# Designing a minibinder against a bacterial N-acetyltransferase

The target is a bacterial N-acetyltransferase, or possibly one domain of it: MIQFVMELENKRVVAYDHQKVIGEVTFSPSPTLWIADHTEVDPSYKGQRIGNQMVQKLVEEARKEGVKILPLCPFAAAEFKKNPSYGDVLK

The starting minibinder is: QQRRYKRSAAYRMMIEMALKIYEQSKEGDNGDDSPLLTFEEFKKKMKKAFGDEDSSFYDLFKKIFSLLFKQ

This is the structural model for those sequences.
């Protein structure tokens, strides 16, 4: 079972397969804006929508914090384009 | 994802500084427009923070500026 966790102290959303880190989206936080600058997924988990779910988790966390996201990373930018429902937190 | 992306400390510091500049520009008058910072002003503030012109990051400055201050 894969879990998606906001680790704000580490400035990332991370995907865990049990104790194993299998992906991350890193960001730089500010009081009103998070800049998502890197997305990485373990190649052996390709095709399991890990990156999509990490971006979804980042969006959910940004909503809770009342901040916007600037998707600098190409993968995250594509996710925002594919998902108009993320537009409420898009910078 | 076939390629692994390495992030240098300098790259991360540039993003964090750009965020600081963005947040500071917003602390001015709360008009309904974009921050009043021009790219030349943004560039000056970034150069003050990093001291040198590093051509490998100049395009990143332009990209970050356009995303932060043109919307």
């Amino acid at each position: 079972m894969i879990q998606f966790v906001m680790e704000l102290e580490n400035k990332r959303v991370v995907a865990y397969d049990h104790q194993k880190v299998i992906g991350e989206v890193t960001f730089s936080p500010s009081p009103t804006l998070w800049i998502a600058d890197h997305t990485e997924v373990d190649p052996s988990y390709k095709g399991q929508r890990i990156g999509n779910q990490m971006v979804q988790k980042l969006v959910e966390e940004a909503r809770k914090e009342g901040v916007k996201i600037l998707p600098l990373c190409p993968f995250a930018a594509a996710e925002f384009k594919k998902n108009p429902s993320y537009g409420d937190v898009l910078k | 994802q076939q390629r692994r992306y390495k992030r240098s400390a300098a790259y991360r510091m540039m993003i964090e500084m750009a965020l600081k500049i963005y947040e500071q520009s917003k602390e001015g008058d709360n008009g309904d427009d974009s921050p009043l910072l021009t790219f030349e002003e943004f560039k000056k503030k970034m150069k003050k923070a990093f001291g040198d012109e590093d051509s490998s990051f100049y395009d990143l400055f332009k990209k970050i500026f356009s995303l932060l201050f043109k919307q």

All structures and outcomes here come from computed models of the binding interface, not from measurement.

## Helix 1 and the binder's C-terminal end

What happens to the starting design with Y11F + E16Y in helix 1 and Q71Y in the tail?

Prediction: Computed binding goes down. F11 rests against target D37 and L72, which Y11 only grazed, and binder K26 and I64 gain packing on target T32 and L72. However, Y16 gives up the salt bridge from E16 to target K11, and Y71 makes no lasting contact. The lost charge pair may outweigh the added packing. The starting design remains the running best.

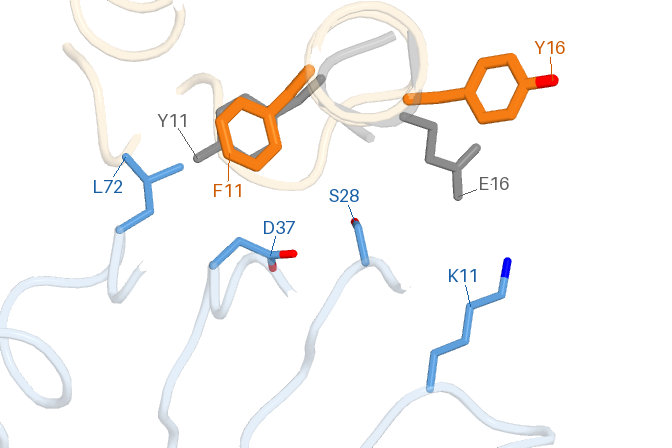
Y11F + E16Y near target K11, S28, D37 and L72, with old side chains in gray, new ones in orange and target residues in blue. Dashes in these pictures mark polar contacts in a single prediction; the text goes by what most predictions agree on, which may be fewer bonds.

How does E16K + L68F + Q71E fare?

Prediction: Computed binding drops sharply, and the model cannot place the binder reliably. K16 puts a positive charge where E16 paired with target K11. F68 adds bulk in helix 3, where L68 lay against target L70. Repulsion and crowding are both plausible, while Q71 had little contact to lose.

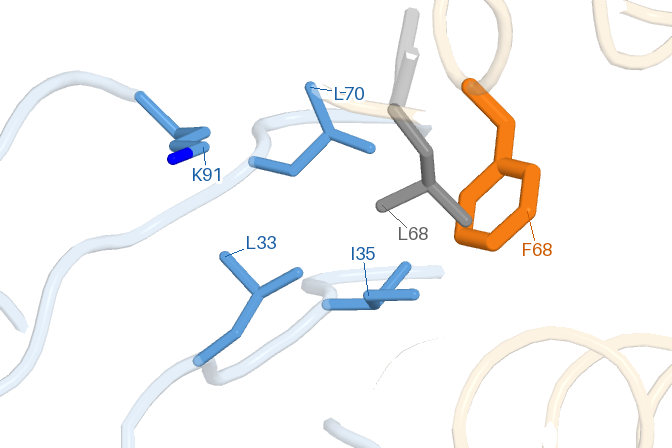
L68F beside target L33, I35, L70 and K91.

What does Y22E + E23T + Q71Y do?

Prediction: The variant is computed to be strongly unfavorable, with no dependable bound arrangement. The ring of binder Y22 covered target L33 and K91, a job that glutamate is poorly suited to. Binder E23 hydrogen-bonded to target S30 and T32, including the T32 backbone, and threonine is probably too short to do the same.

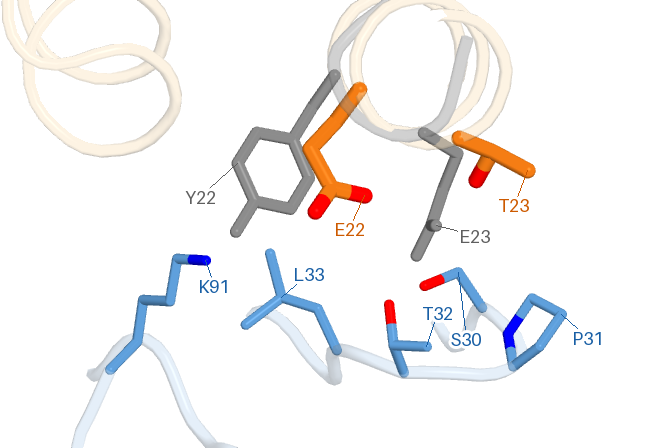
Y22E + E23T with target S30, P31, T32, L33 and K91.

## Helix 1 along the target's strands

What follows from Y5I + I15L + L19R, all in helix 1?

Prediction: Computed binding falls steeply, and the binder's position becomes uncertain. Binder L19 sat against target S28, S30, L33 and I35, a partly greasy patch where arginine's charge would be costly to bury. I15L reshapes the side chain that met target I35, D37 and L72. Y5 had no regular partner, making it a less likely cause.

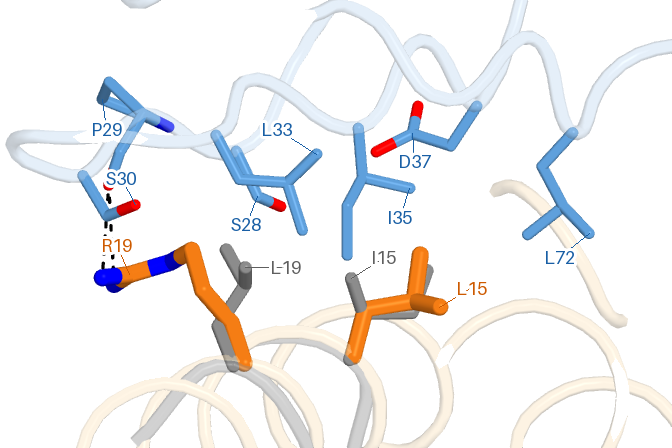
I15L + L19R among target S28, S30, L33, I35, D37 and L72.

Where does R4Q + R7L + E16Y leave the design?

Prediction: It is computed to be unfavorable. None of the new side chains holds a contact, so binder R7's packing on target H38 and binder E16's salt bridge to target K11 both disappear. Both variants containing E16Y do worse, which suggests that the bridge matters, though neither isolates it.

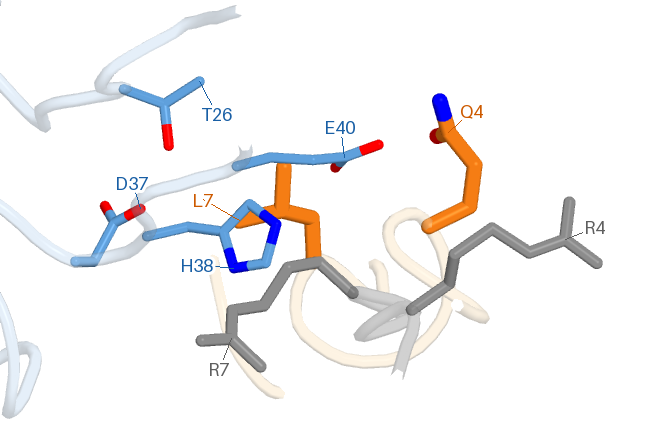
R4Q + R7L near target T26, D37, H38 and E40.

What is the effect of E16D + L19M + Q71L?

Prediction: Computed binding goes down a long way. D16 keeps the charge but, being shorter, loses target K11 and only brushes S28. M19 trades target L33 for P29, and L71 finds no partner. Binder E23 loses its packing and backbone hydrogen bond at target T32, while binder I64 replaces K63 against target L72. Even conservative changes seem able to unsettle this interface.

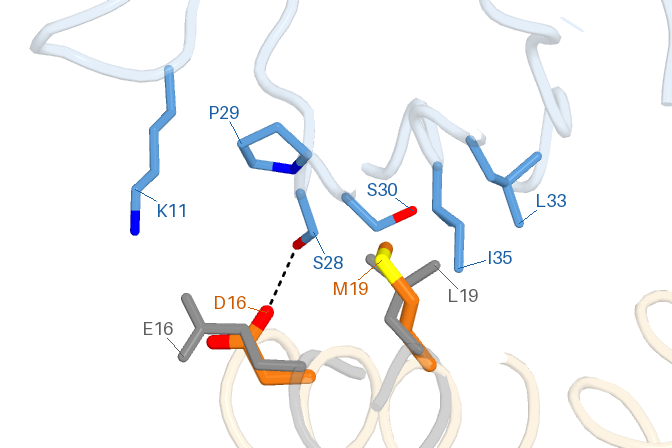
E16D + L19M with target K11, S28, P29, S30, L33 and I35.

How does the design respond to Y22Q + E23S + L68V?

Prediction: The effect is computed to be very unfavorable, and no trustworthy complex emerges. Each side chain shrinks. Q22 lacks the ring that lay on target L33 and K91, S23 has less reach toward target S30 and T32, and V68 offers less surface to target L70. Their separate costs cannot be told apart.

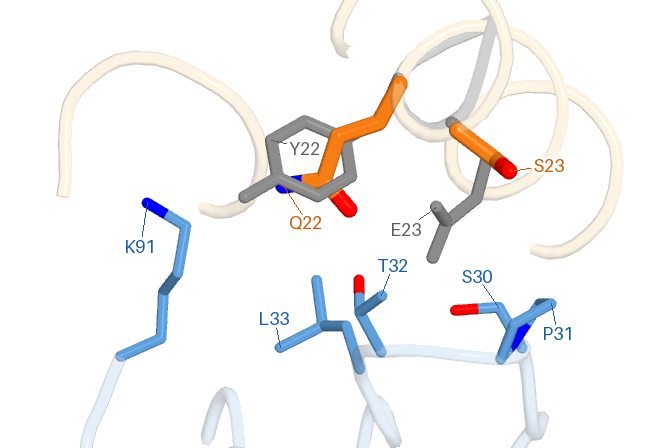
Y22Q + E23S, overlaid on the earlier design's pose, with target S30, P31, T32, L33 and K91.

What comes of R7W + I15A + L68F?

Prediction: There is a large fall in computed binding, with the docking left unresolved. Alanine removes most of the side chain that binder I15 set against target I35, D37 and L72, probably leaving a gap. W7 and F68 meanwhile bring large rings to sites that faced target H38 and L70.

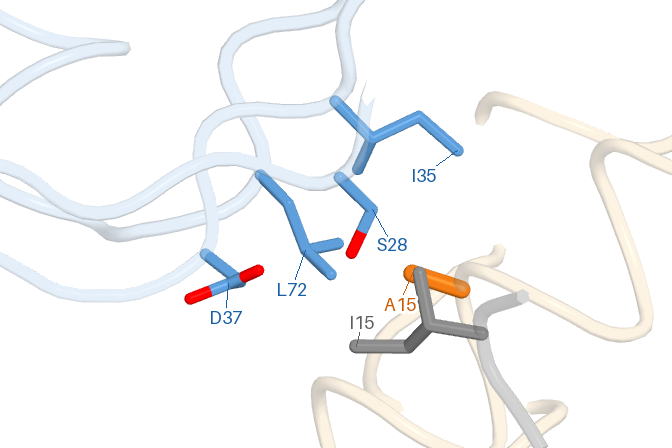
I15A opposite target S28, I35, D37 and L72.

## The rim and center of the helix 1 face

How about S8R + Y11K in helix 1, with L36E in a loop?

Prediction: Computed binding goes up. None of these binder positions holds a steady contact in this comparison, before or after, and Y11's faint touch on target D37 and L72 is gone. The contacts therefore do not explain the gain, although charged residues generally suit exposed sites. All three changes carry forward into the new running best.

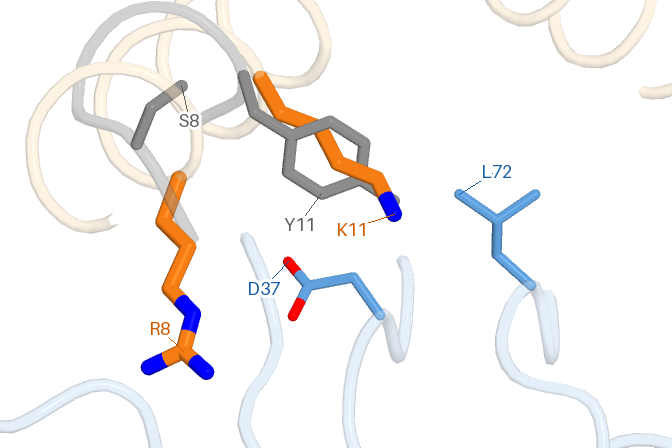
S8R + Y11K near target D37 and L72.

Starting from that design, what does I15S + L19Q + K26E do?

Prediction: Computed binding declines heavily, and the model settles on no clear placement. Binder I15 and L19 both packed on target I35, and polar replacements probably weaken that hydrophobic contact. K26E also reverses the charge of the residue that hydrogen-bonded to target T32.

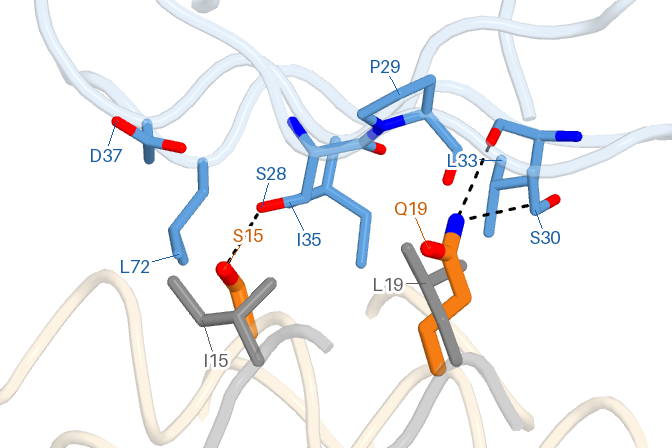
I15S + L19Q with target S28, S30, L33, I35, D37 and L72.

What results from R12Y + E23R in helix 1, plus K63R in helix 3?

Prediction: The combination is computed to be highly unfavorable, leaving the bound position in doubt. Binder E23 can accept hydrogen bonds from target S30 and T32, whereas arginine's side chain is a donor, so this change is a likely culprit. Binder R12 only skimmed target S28 and D37, and K63R keeps the charge of a residue that leaned on target L72.

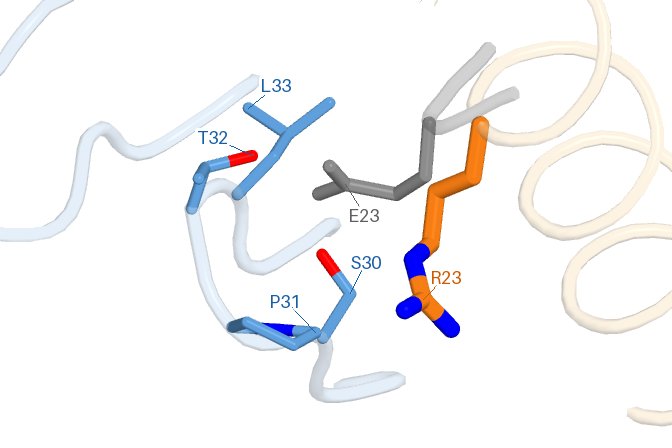
E23R facing target S30, P31, T32 and L33.

## Helices 1 and 3 and the target's loops

How does Y22K + K26R + L68I compare with the running best?

Prediction: Computed binding is much lower. K22 loses target L33 and K91, R26 loses target T32, and I68 packs on target I35 in place of L70. Binder E23 also lets go of target S30 and the T32 backbone. Binder R8 gains a salt bridge to target E40, but binder R12 comes close to the like-charged target K11. The pattern suggests that the binder has shifted.

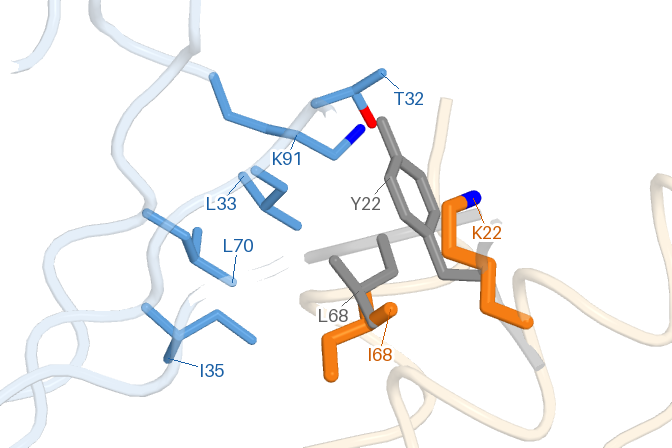
Y22K + L68I with target T32, L33, I35, L70 and K91.

What do we get from I15V + E16D + Y22D?

Prediction: Computed binding goes down sharply, and the modelled complex is unreliable. V15 offers less surface to target I35, D16 has less reach toward target K11, and D22 has no ring for target L33. Keeping the chemical class at binder positions 15 and 16 is not enough in this combination.

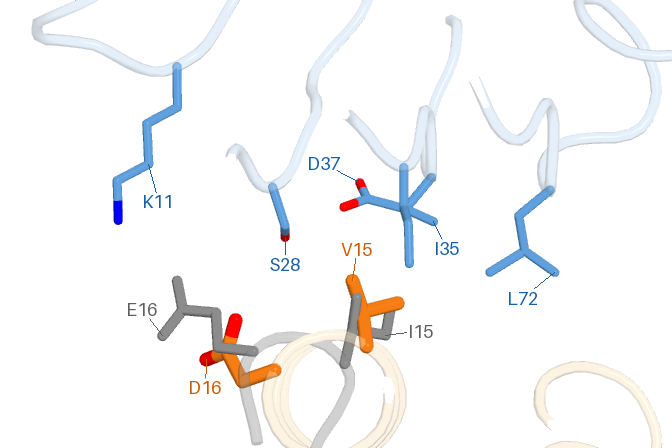
I15V + E16D near target K11, S28, I35, D37 and L72.

What happens when E23Q + D33Q + L67W changes helix 1, a loop and helix 3?

Prediction: The result is computed to be strongly unfavorable. Q23 is about the size of glutamate yet only grazes target S30, P31 and T32, hinting that the charge matters. Binder positions 33 and 67 lose their backbone hydrogen bonds to target K91, though W67 still packs on target L70. Binder Y22 and K26 also lose their contacts, and a new bridge from binder R8 to target E40 does not compensate.

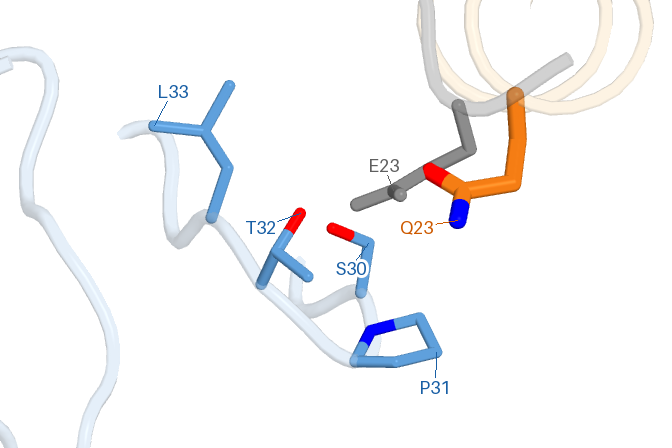
E23Q beside target S30, P31, T32 and L33.

How does R12T + I15T + L67W turn out?

Prediction: Computed binding takes a large step down. T15 hydrogen-bonds to target S28 and keeps I35 but loses D37 and L72, while T12 stays marginal. W67 keeps target L70, but binder positions 33 and 67 again lose their hydrogen bonds to target K91, and binder K63 leaves target L72. Binder R4 and K11 gain contacts with target E40 and D37 respectively, apparently too little to offset the losses.

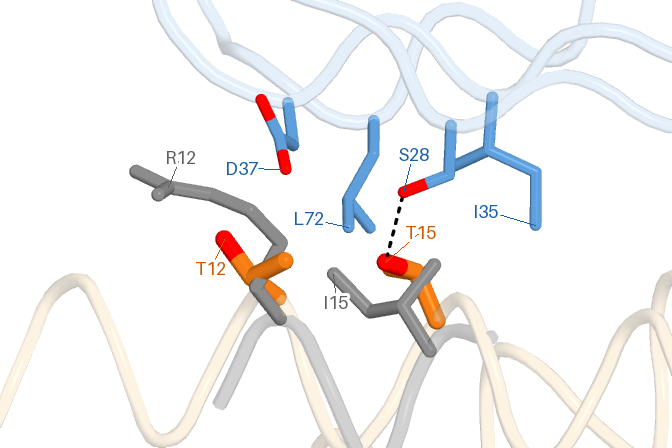
R12T + I15T with target S28, I35, D37 and L72.

What does K6R + A18M + K20E in helix 1 bring?

Prediction: The variant is computed to be favorable. None of these positions holds a contact with the target, before or after. Nearby, binder I15 moves from target L72 to S28, binder L60 picks up target L72, and binder L68 leaves target L70. An indirect effect on how the helices sit is possible, but the contacts do not settle the cause. This becomes the running best, with all three changes kept.

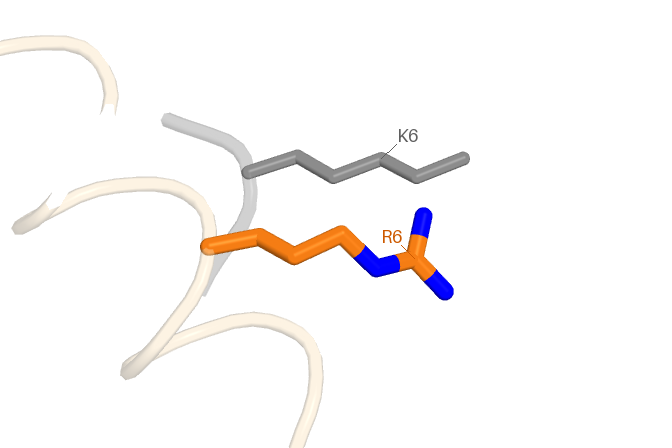
K6R, with no target residue close enough to be drawn.

On that background, what does E23S + L60E + L67E do?

Prediction: Computed binding falls markedly. S23 only brushes target S30 and P31, without the hydrogen bonds of E23. E60 loses target L72, as might be expected of a charge facing leucine, although E67 keeps both target L70 and the backbone bond to K91. Binder I15, K26 and D33 also lose their links to target S28, T32 and K91 respectively. The running best is unchanged.

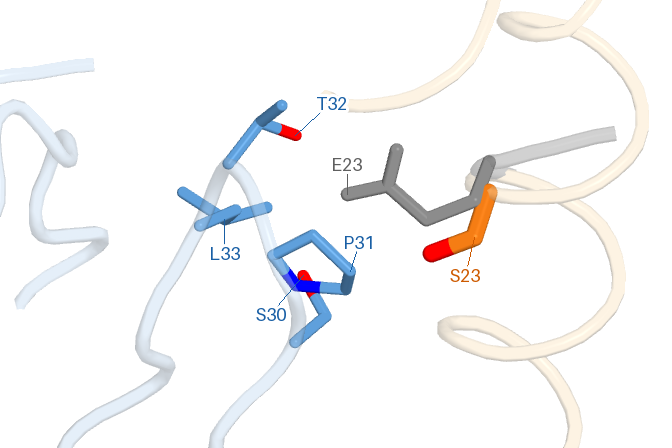
E23S next to target S30, P31, T32 and L33.

## What this target wants

The best design overall carries K6R + S8R + Y11K + A18M + K20E + L36E: QQRRYRRRAAKRMMIEMMLEIYEQSKEGDNGDDSPELTFEEFKKKMKKAFGDEDSSFYDLFKKIFSLLFKQ

Its computed binding is far above that of the start, and its interface is modelled with confidence.

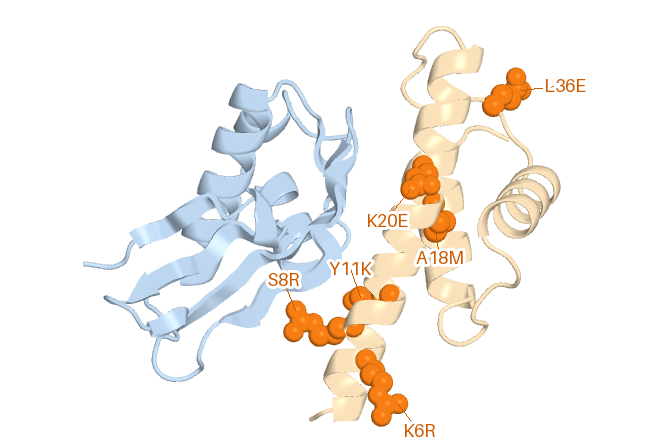
The whole final complex, with the target in pale blue, the binder in pale orange and side chains that differ from the start as orange spheres.

Changes always came in groups, so lessons about single positions are inferences. The predictions favor a helix 1 with hydrophobic I15 and L19 over target I35 and its neighbors, and aromatic Y22 against target L33 and K91. They favor glutamate at binder position 16, long enough to reach target K11, and at position 23, to hydrogen-bond with target S30 and T32, supported by binder K26 at T32. Every variant altering one of these positions does worse.

In helix 3, the predictions favor aliphatic packing, with L60, I64 and the stem of K63 on target L72, and L67 on target L70. Target K91 is held by the backbones of binder D33 and L67 and by a hydrogen bond from binder S34.

Positive residues appear to suit the target's acidic rim. In the model of the finished design, binder R4 pairs with target E40, binder R8 pairs with target E24 and packs on H38, and binder K11 lies against target D37. The R8 and K11 contacts were not steady when those changes entered, so they are less certain.

The predictions argue against shortening either glutamate or changing its charge, against polar replacements at binder positions 15, 19 and 22, and against large rings at 67 and 68. They favor keeping the central contacts intact and varying the positions around them, where both gains in computed binding arise.